# Recognition of a SUI1 domain by a designed minibinder

The target was a SUI1 domain-containing protein from Arcella intermedia, and the sequence used may represent just one domain of it.

Target sequence: MTQVLNLERKGALFEDEDNTLNQTHNIHIRVVQRTNRKRITFVEGLPQKLNFHRTLRDLRKKLNCNGSIIEDPDLGNVIQLQGDHRQEVFNFLVETKISPDPNHIQIHGIT

The binding site lay across a set of strands and their neighbouring loops. The binder, a 78-residue miniprotein, approached it mainly through its second and third helices and the loop that followed them.

Starting binder sequence: SSAPLTRLADEIIAELKSGRKFTKSDLYRMIMAMADTAQAEGVSQAKNDELWKRIGPDWRRVLRRDGLLDADDEDDLQ

The two are predicted to dock like this:
Amino acid sequence: MTQVLNLERKGALFEDEDNTLNQTHNIHIRVVQRTNRKRITFVEGLPQKLNFHRTLRDLRKKLNCNGSIIEDPDLGNVIQLQGDHRQEVFNFLVETKISPDPNHIQIHGIT
Amino acid sequence: SSAPLTRLADEIIAELKSGRKFTKSDLYRMIMAMADTAQAEGVSQAKNDELWKRIGPDWRRVLRRDGLLDADDEDDLQ
């Protein structure tokens, strides 16, 4: 067994925290390179009670960029923005209190 | 025998040619898989651009067919 996911416990007891105690909302801002030097910013893990259309509108306006909402069956709604906006999105999420604790936001991306 | 990113690009092309309907989520996952693989392999930007150029015709065809065009892809289509 080389994966740590699930060994020993087949029963359902095997994790330290088999309860869902993680109440922190972890938001991920990902920047990827796609084609022709195009970068795309994805924002994952946003609260599902959020008004995504209003939030996208505010982001597009503040950042002067295009974007869309992706309905992912596993991740829920994901915001996609054209361009590398990792720092501006981070600031937006903190300033608007969508994620007031910066420790709940993780930035991933190209270097 | 092919590098992992090249194999992934070929697999994406084959999936796009499969005739099935795609969603924005499917395409998002393809973008993420390419990005993750390119980073893990340390691929140059030029090579990544080359592979996306190879994916392009099938990608654009699926976007048009399944109504998935957005601002991200309109720059490529003019």

On the target's strands, Val32, Phe42, Ile70, Leu75 and Val78 formed a hydrophobic surface. Glu44, Asp72 and Asp74 supplied negative charge, while the loop from Gln33 to Lys38 was polar and basic.

All structures and changes in binding described here were computed, and none was confirmed by measurement. Each round altered the best design so far, called the baseline, and was judged against it.

## Round 1: L27M

Versus the baseline, here the starting design, L27M was predicted to bind better. Neither leucine nor methionine at this position in helix 2 made steady contact with the target, so the contacts did not explain the gain. The more flexible methionine may have suited the binder's internal packing. The swap entered the baseline.

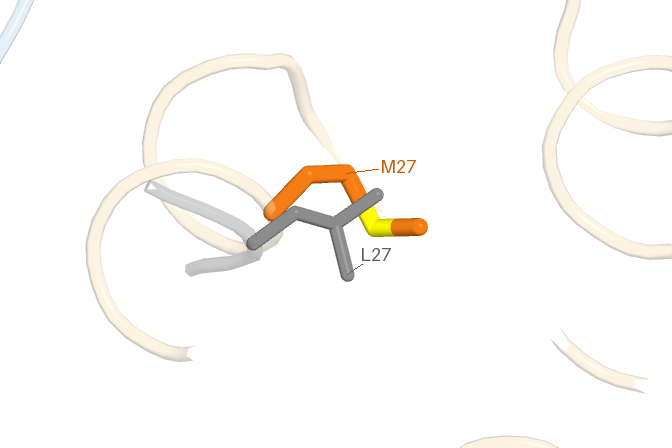
L27M, with no target residue close enough to draw; close-ups show the old side chain in gray, the new one in orange and target residues in blue. Here and below, any dashes link polar atoms that lie close in one sampled model; the text follows the consensus of the predictions, so the two can differ.

## Round 2: Q45L

For the Q45L variant, the predicted strength of binding shrank sharply. Gln45, in the binder's helix 3, had rested against the target's Gln33. With leucine there, the complex could not be modelled with confidence. Removing an amide beside a polar loop may have been costly, but without a reliable structure the cause remained uncertain. Gln45 was retained.

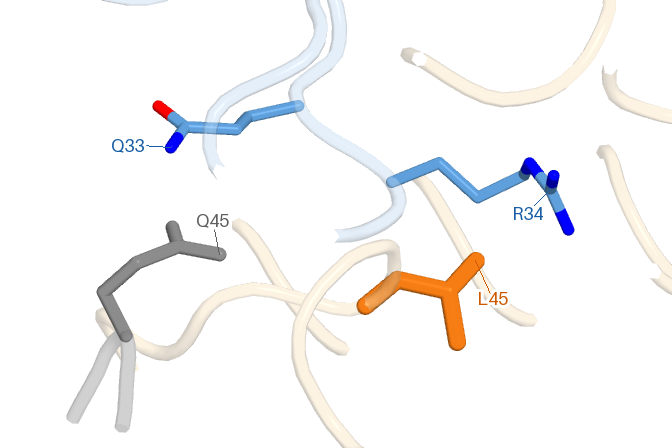
Q45L beside the target's Gln33 and Arg34, with the variant laid onto the earlier design's pose.

## Round 3: P4A

When P4A was applied to the binder, computed binding stayed about flat. Position 4, in helix 1, had no lasting contact with the target as either proline or alanine. Alanine generally suits helices, but it offered no evident benefit here and was not adopted.

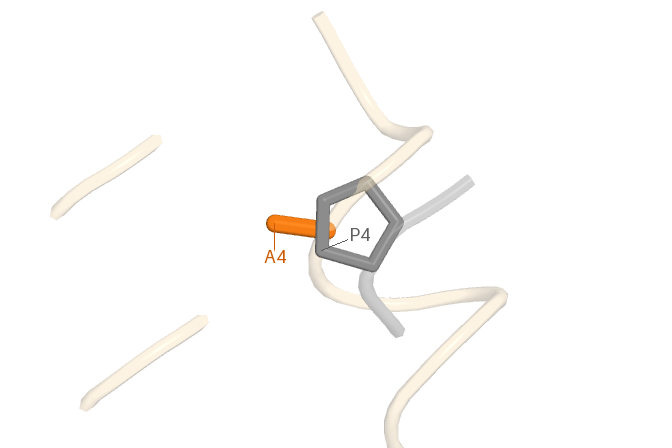
P4A, with no target residue near enough to be drawn.

## Round 4: D70E/Q78K

Relative to the baseline, D70E/Q78K left the predicted association essentially unaltered. Both positions lay in the binder's closing loop. Asp70 had made no steady contact, and the longer glutamate only grazed the target's Gly67 and Ser68. Residue 78 stayed unengaged as glutamine or lysine, so its new charge found no partner. Neither swap was kept.

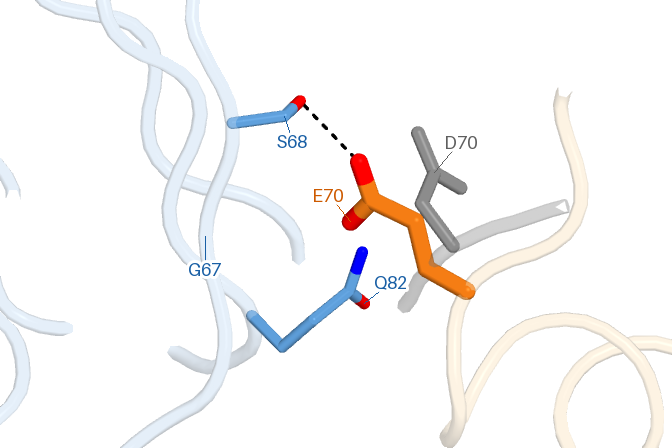
D70E near the target's Gly67, Ser68 and Gln82.

## Round 5: R29M/W52S

The R29M/W52S variant was expected to bind far less tightly than the baseline. In helix 2, Arg29 had formed salt bridges with the target's Asp72 and Asp74, whereas neutral methionine merely brushed Asp72. In helix 3, Trp52 had lain against the target's Arg34 and Thr35, contacts that the small serine lost.

The binder shifted, its Asp73 pairing with the target's Arg34 and its Asp76 meeting Lys38, but these additions evidently did not compensate. Either the lost charge or the lost aromatic surface could have been responsible. Both swaps were discarded.

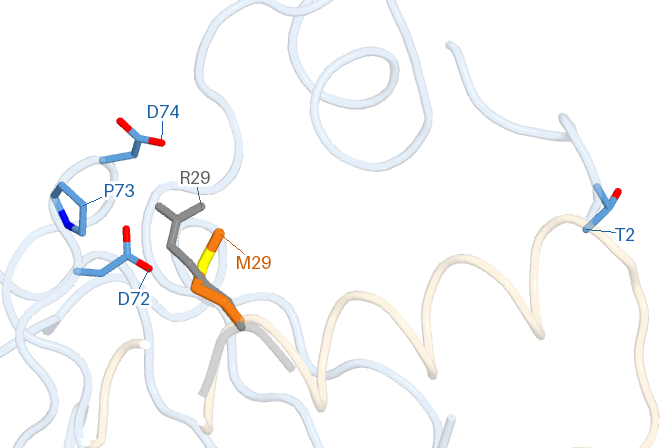
R29M with the target's Thr2, Asp72, Pro73 and Asp74.

## Round 6: S2A

Versus the baseline, S2A was predicted to bind about equally well. This position at the binder's amino terminus engaged the target neither before nor after losing its hydroxyl. Elsewhere, the binder's Asp49 settled against the target's Asn36, with no apparent benefit. The baseline stood.

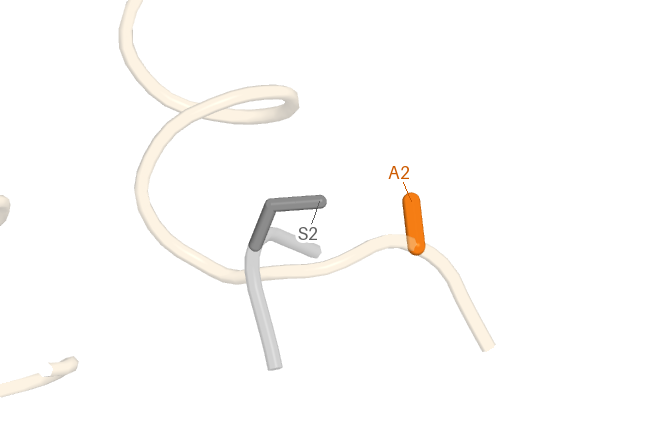
S2A, with the old binder laid onto the new pose and no target residue within drawing range.

## Round 7: K24Q

For the K24Q variant, the computed strength of binding fell. Lysine and glutamine at this helix 2 position both leaned on the target's Ile70. The binder moved and even added contacts, from its Asp49, Asp72 and Glu74 to the target's Asn36, Arg34 and Gln82, respectively. These did not account for the decline, although lysine's positive charge may have helped at a distance from the target's acidic residues. Lys24 stayed.

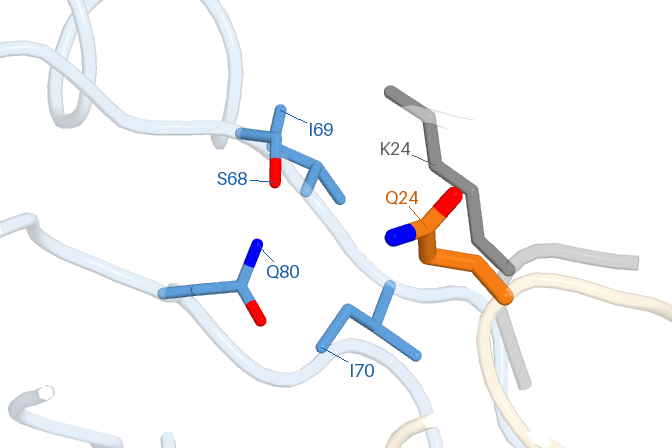
K24Q beside the target's Ser68, Ile69, Ile70 and Gln80.

## Round 8: D76W

With D76W applied, predicted binding remained roughly level. Asp76, in the binder's closing loop, had scarcely reached the target's Arg34. Tryptophan lay against the target's Phe42 and Gln80, and its backbone formed a hydrogen bond to Arg34. The richer contacts may have been offset by the cost of ordering a loop or removing an acid near basic residues. The swap was not carried forward.

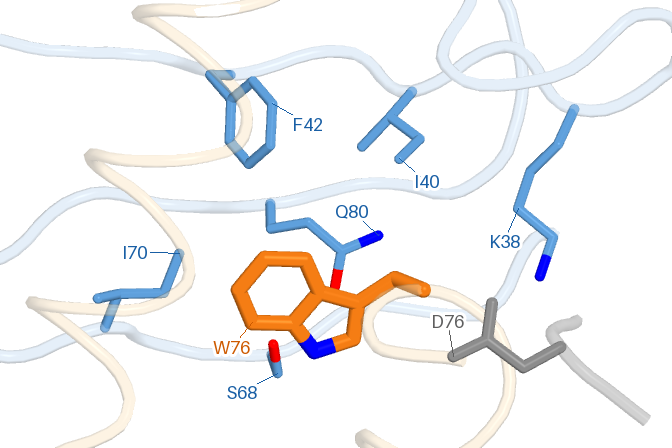
D76W among the target's Lys38, Ile40, Phe42, Ser68, Ile70 and Gln80, with the old binder laid onto the new pose.

## Round 9: I31Y/T37V

Relative to the baseline, I31Y/T37V greatly weakened the modelled association. Both swaps were in helix 2. Ile31 had nestled against the target's Arg34 and Phe42; tyrosine kept those partners, reached Ile40 and hydrogen-bonded to Arg34. Position 37 made no steady contact as threonine or valine.

The binder changed position, and its Met32 gained contact with the target's Arg30. The bulky ring may have disturbed a close fit, but an effect of Val37 could not be excluded. The pair was dropped.

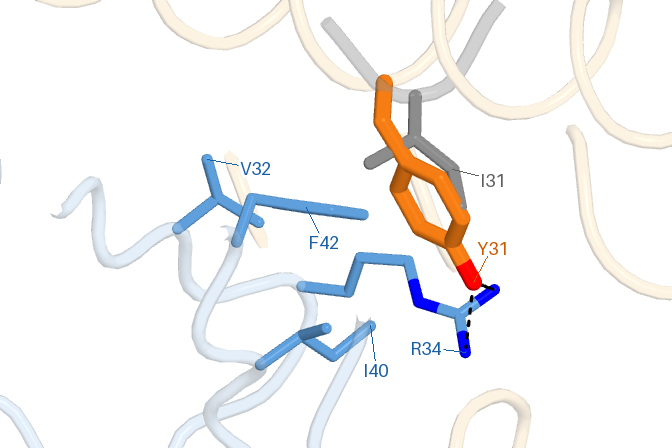
I31Y with the target's Val32, Arg34, Ile40 and Phe42.

## Round 10: W59Q

The W59Q variant was expected to bind much less tightly than the baseline. Tryptophan and glutamine at this helix 3 position each made only glancing contact with the target's Arg34, so direct contacts explained little. Since the binder also shifted, the large indole ring may have been supporting the arrangement of its helices. Trp59 was retained.

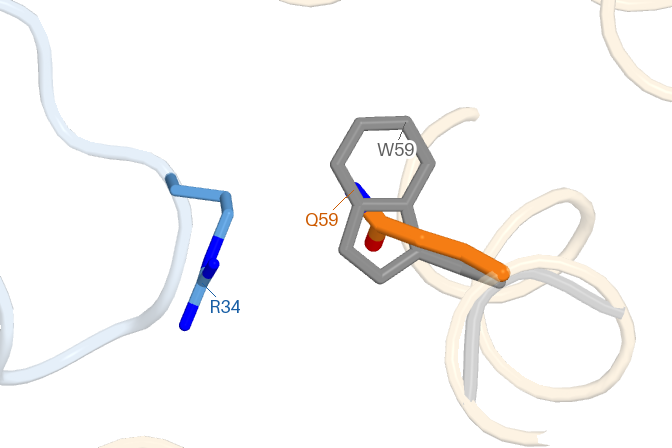
W59Q near the target's Arg34, with the old binder laid onto the new pose.

## Round 11: Y28H/D72A

Versus the baseline, Y28H/D72A was predicted to bind about as well. Tyr28, in helix 2, had covered the target's Phe42, Ile70, Leu75 and Val78 and hydrogen-bonded to Glu44. The smaller histidine kept only Phe42 and Ile70. The binder's loop residue 72 just skimmed the target's Gln82 as either aspartate or alanine.

In a shifted pose, the binder's Lys24 hydrogen-bonded to the target's Ser68, its Ile31 met Ile40, and its Ala71 backbone hydrogen-bonded to Gln80. These gains may have balanced the losses. Neither swap was adopted.

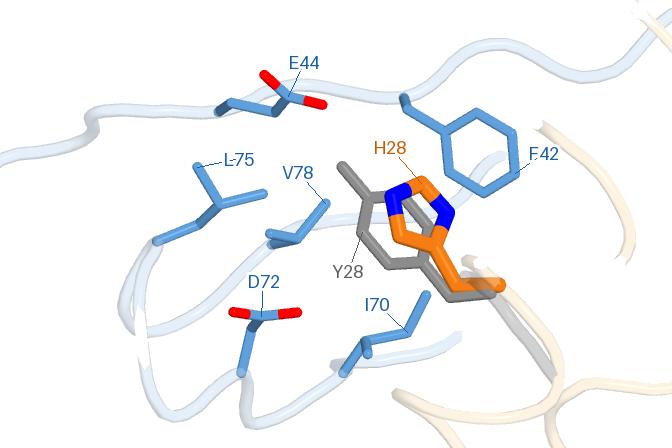
Y28H with the target's Phe42, Glu44, Ile70, Asp72, Leu75 and Val78.

## Round 12: S25E

For the S25E variant, the predicted strength of binding declined. Ser25, in helix 2, had hydrogen-bonded to the target's Asp72. Glutamate touched the target's Pro73 but brought a negative charge close to Asp72, making repulsion the likely cause. Elsewhere, the binder's Lys24 left the target's Ile70, while its Asp49 hydrogen-bonded to Gln33 and its Asp76 met Lys38. The swap was rejected.

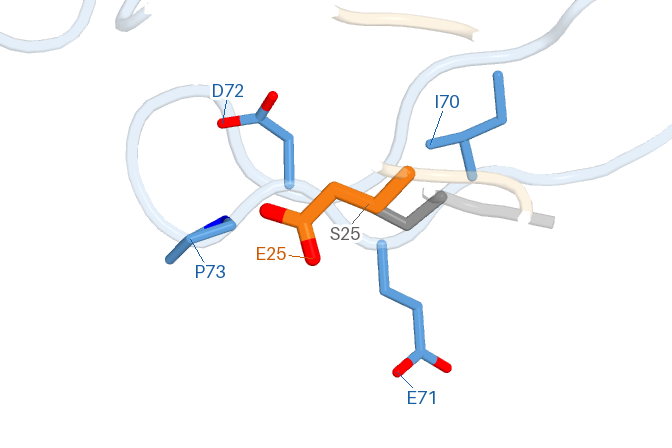
S25E beside the target's Ile70, Glu71, Asp72 and Pro73.

## Round 13: S25L/D70G

When S25L/D70G was applied, computed binding went up. In place of serine's hydrogen bond, the binder's Leu25 lay against the target's Ile70 and Asp72, and Lys24 again lost contact with Ile70. Binder position 70 had no steady partner as aspartate or glycine.

Leucine plausibly added hydrophobic contact without glutamate's repulsion. However, glycine could also have helped by loosening the loop, and neither swap was tested alone. Both joined L27M in the baseline.

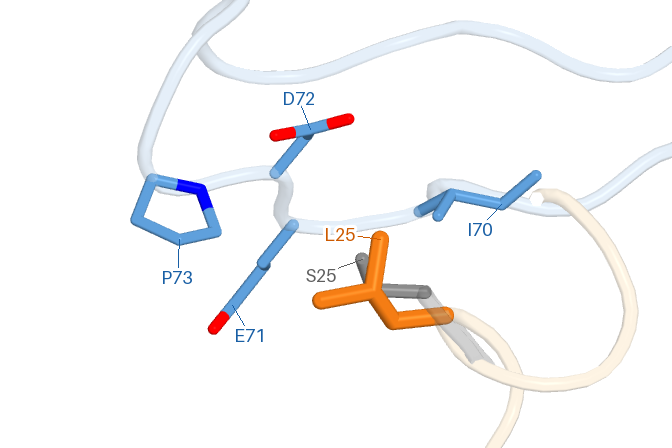
S25L beside the target's Ile70, Glu71, Asp72 and Pro73.

## Round 14: D49L

Relative to the baseline, D49L strengthened the predicted association. Asp49, in helix 3, had touched the target's Thr35 and hydrogen-bonded to the backbone of Asn36. Leucine gave up that bond and lay along Gln33, Arg34 and Thr35. Even polar residues have nonpolar carbons, and leucine probably covered them without the cost of stripping water from a carboxylate.

The gain came despite a shift that separated the binder's Met32 and Ala35 from the target's Val32, and its Gln45 from Gln33. D49L was carried forward.

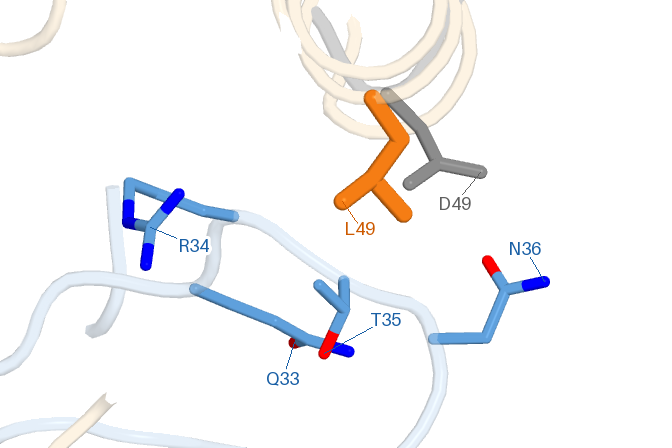
D49L along the target's Gln33, Arg34, Thr35 and Asn36, with the old binder laid onto the new pose.

## Round 15: S2A/L49D

The S2A/L49D variant was expected to bind less tightly than the baseline. Binder residue 2 remained out of contact. The restored Asp49 touched the target's Thr35 and Asn36 and recovered its hydrogen bond to the Asn36 backbone, but lost leucine's contacts with Gln33 and Arg34.

The binder's Ala35, Gln39 and Gln45 gained contacts, while its Asp36 lost a salt bridge to the target's Arg30, its Trp59 left Arg34, and its Asp75 left Lys38. Because S2A alone had been neutral and D49L favorable, the reversal at position 49 was the probable cause. The baseline was unchanged.

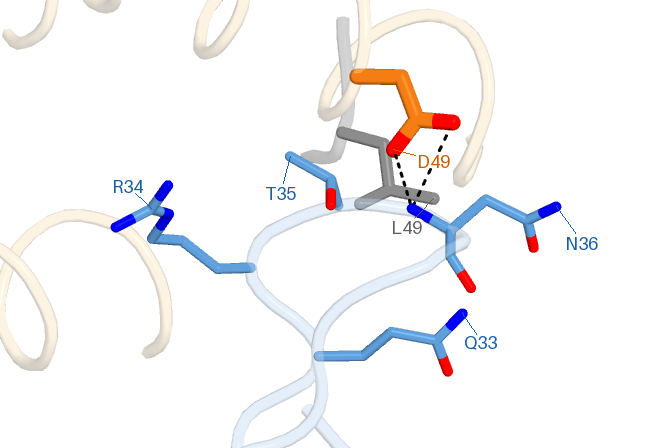
L49D along the target's Gln33, Arg34, Thr35 and Asn36.

## Round 16: A71P

Versus the baseline, A71P was predicted to bind about equally well. Alanine and proline at this position in the binder's loop both rested on the target's Asn66. The loop apparently tolerated proline's backbone restraint without profiting from it, and Ala71 stayed.

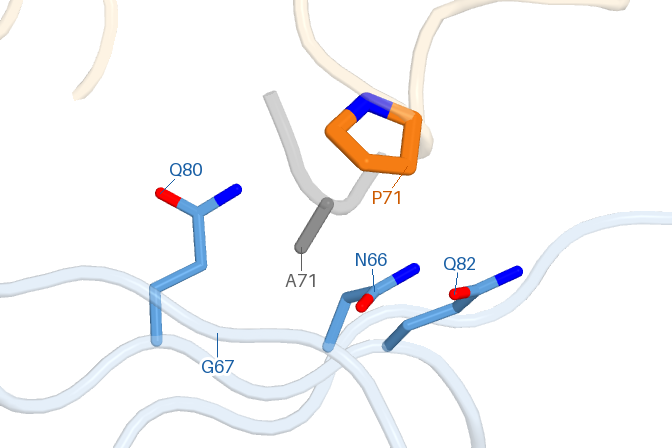
A71P near the target's Asn66, Gly67, Gln80 and Gln82.

## Round 17: K21P/L77F

For the K21P/L77F variant, the computed strength of binding persisted with little change. Position 21, in the loop before helix 2, had no steady contact as lysine or proline. Near the binder's far end, Phe77 reached the target's Gln80, which Leu77 had not, and the pose shifted. The added peripheral contact brought no net advantage to the pair, and neither swap was kept.

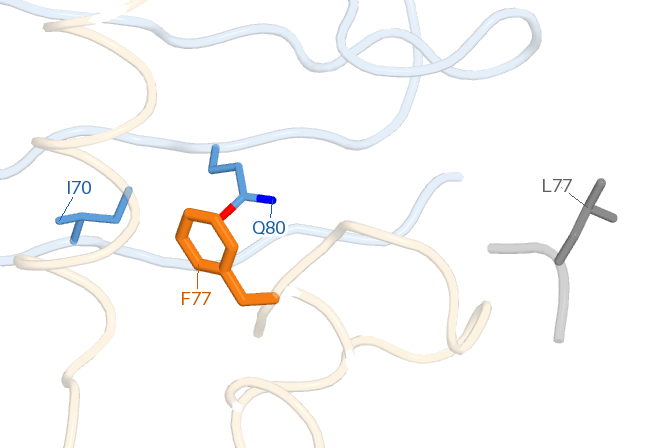
L77F near the target's Ile70 and Gln80, with the old binder laid onto the new pose.

## The resulting design

The best design was that of round 14, carrying S25L/L27M/D49L/D70G. It was predicted to bind far better than the starting design, and its interface was modelled with confidence.

Final binder sequence: SSAPLTRLADEIIAELKSGRKFTKLDMYRMIMAMADTAQAEGVSQAKNLELWKRIGPDWRRVLRRDGLLGADDEDDLQ

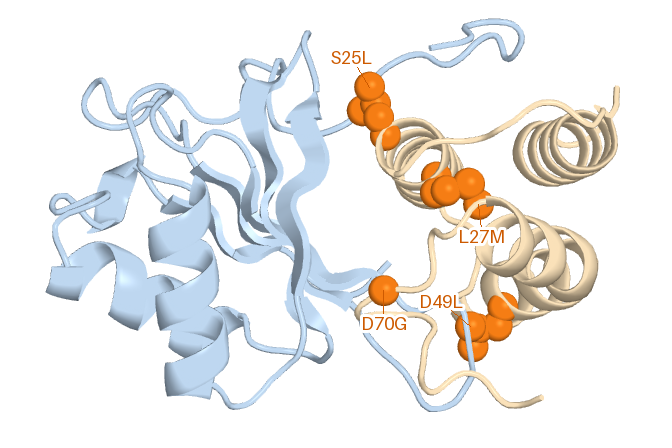
The whole final complex, with the target in pale blue, the binder in pale orange and the side chains that differ from the start as orange spheres.

## What the predictions favored

The target's hydrophobic surface around Phe42 and Ile70 was met by the binder's Leu25, Tyr28, Ile31 and Met32. The predictions favored an uncharged side chain at position 25, with leucine succeeding alongside Gly70. Position 28 accepted histidine as well as tyrosine, at least together with D72A. Methionine was preferred to leucine at position 27, despite making no steady target contact.

Against the target's loop around Arg34, the best-supported preference was for leucine over aspartate at binder position 49. The binder's Trp52 and Trp59 also lay on Arg34, and the predictions favored keeping these aromatics, most clearly Trp59, which was tested alone.

Complementary charges surrounded this core in the final model. The binder's Arg29 paired with the target's Asp72 and Asp74, its Asp36 with Arg9 and Arg30, its Asp73 with Arg34, and its Asp75 with Lys38. None of these salt bridges was tested in isolation.

The predictions argued against an acid at binder position 25, leucine at 45, and glutamine at 24 or 59. They also disfavored R29M/W52S and I31Y/T37V as pairs. Extra contacts from the closing loop brought little, and the models instead favored well-fitted nonpolar side chains on helices 2 and 3, bordered by charges opposite to the target's.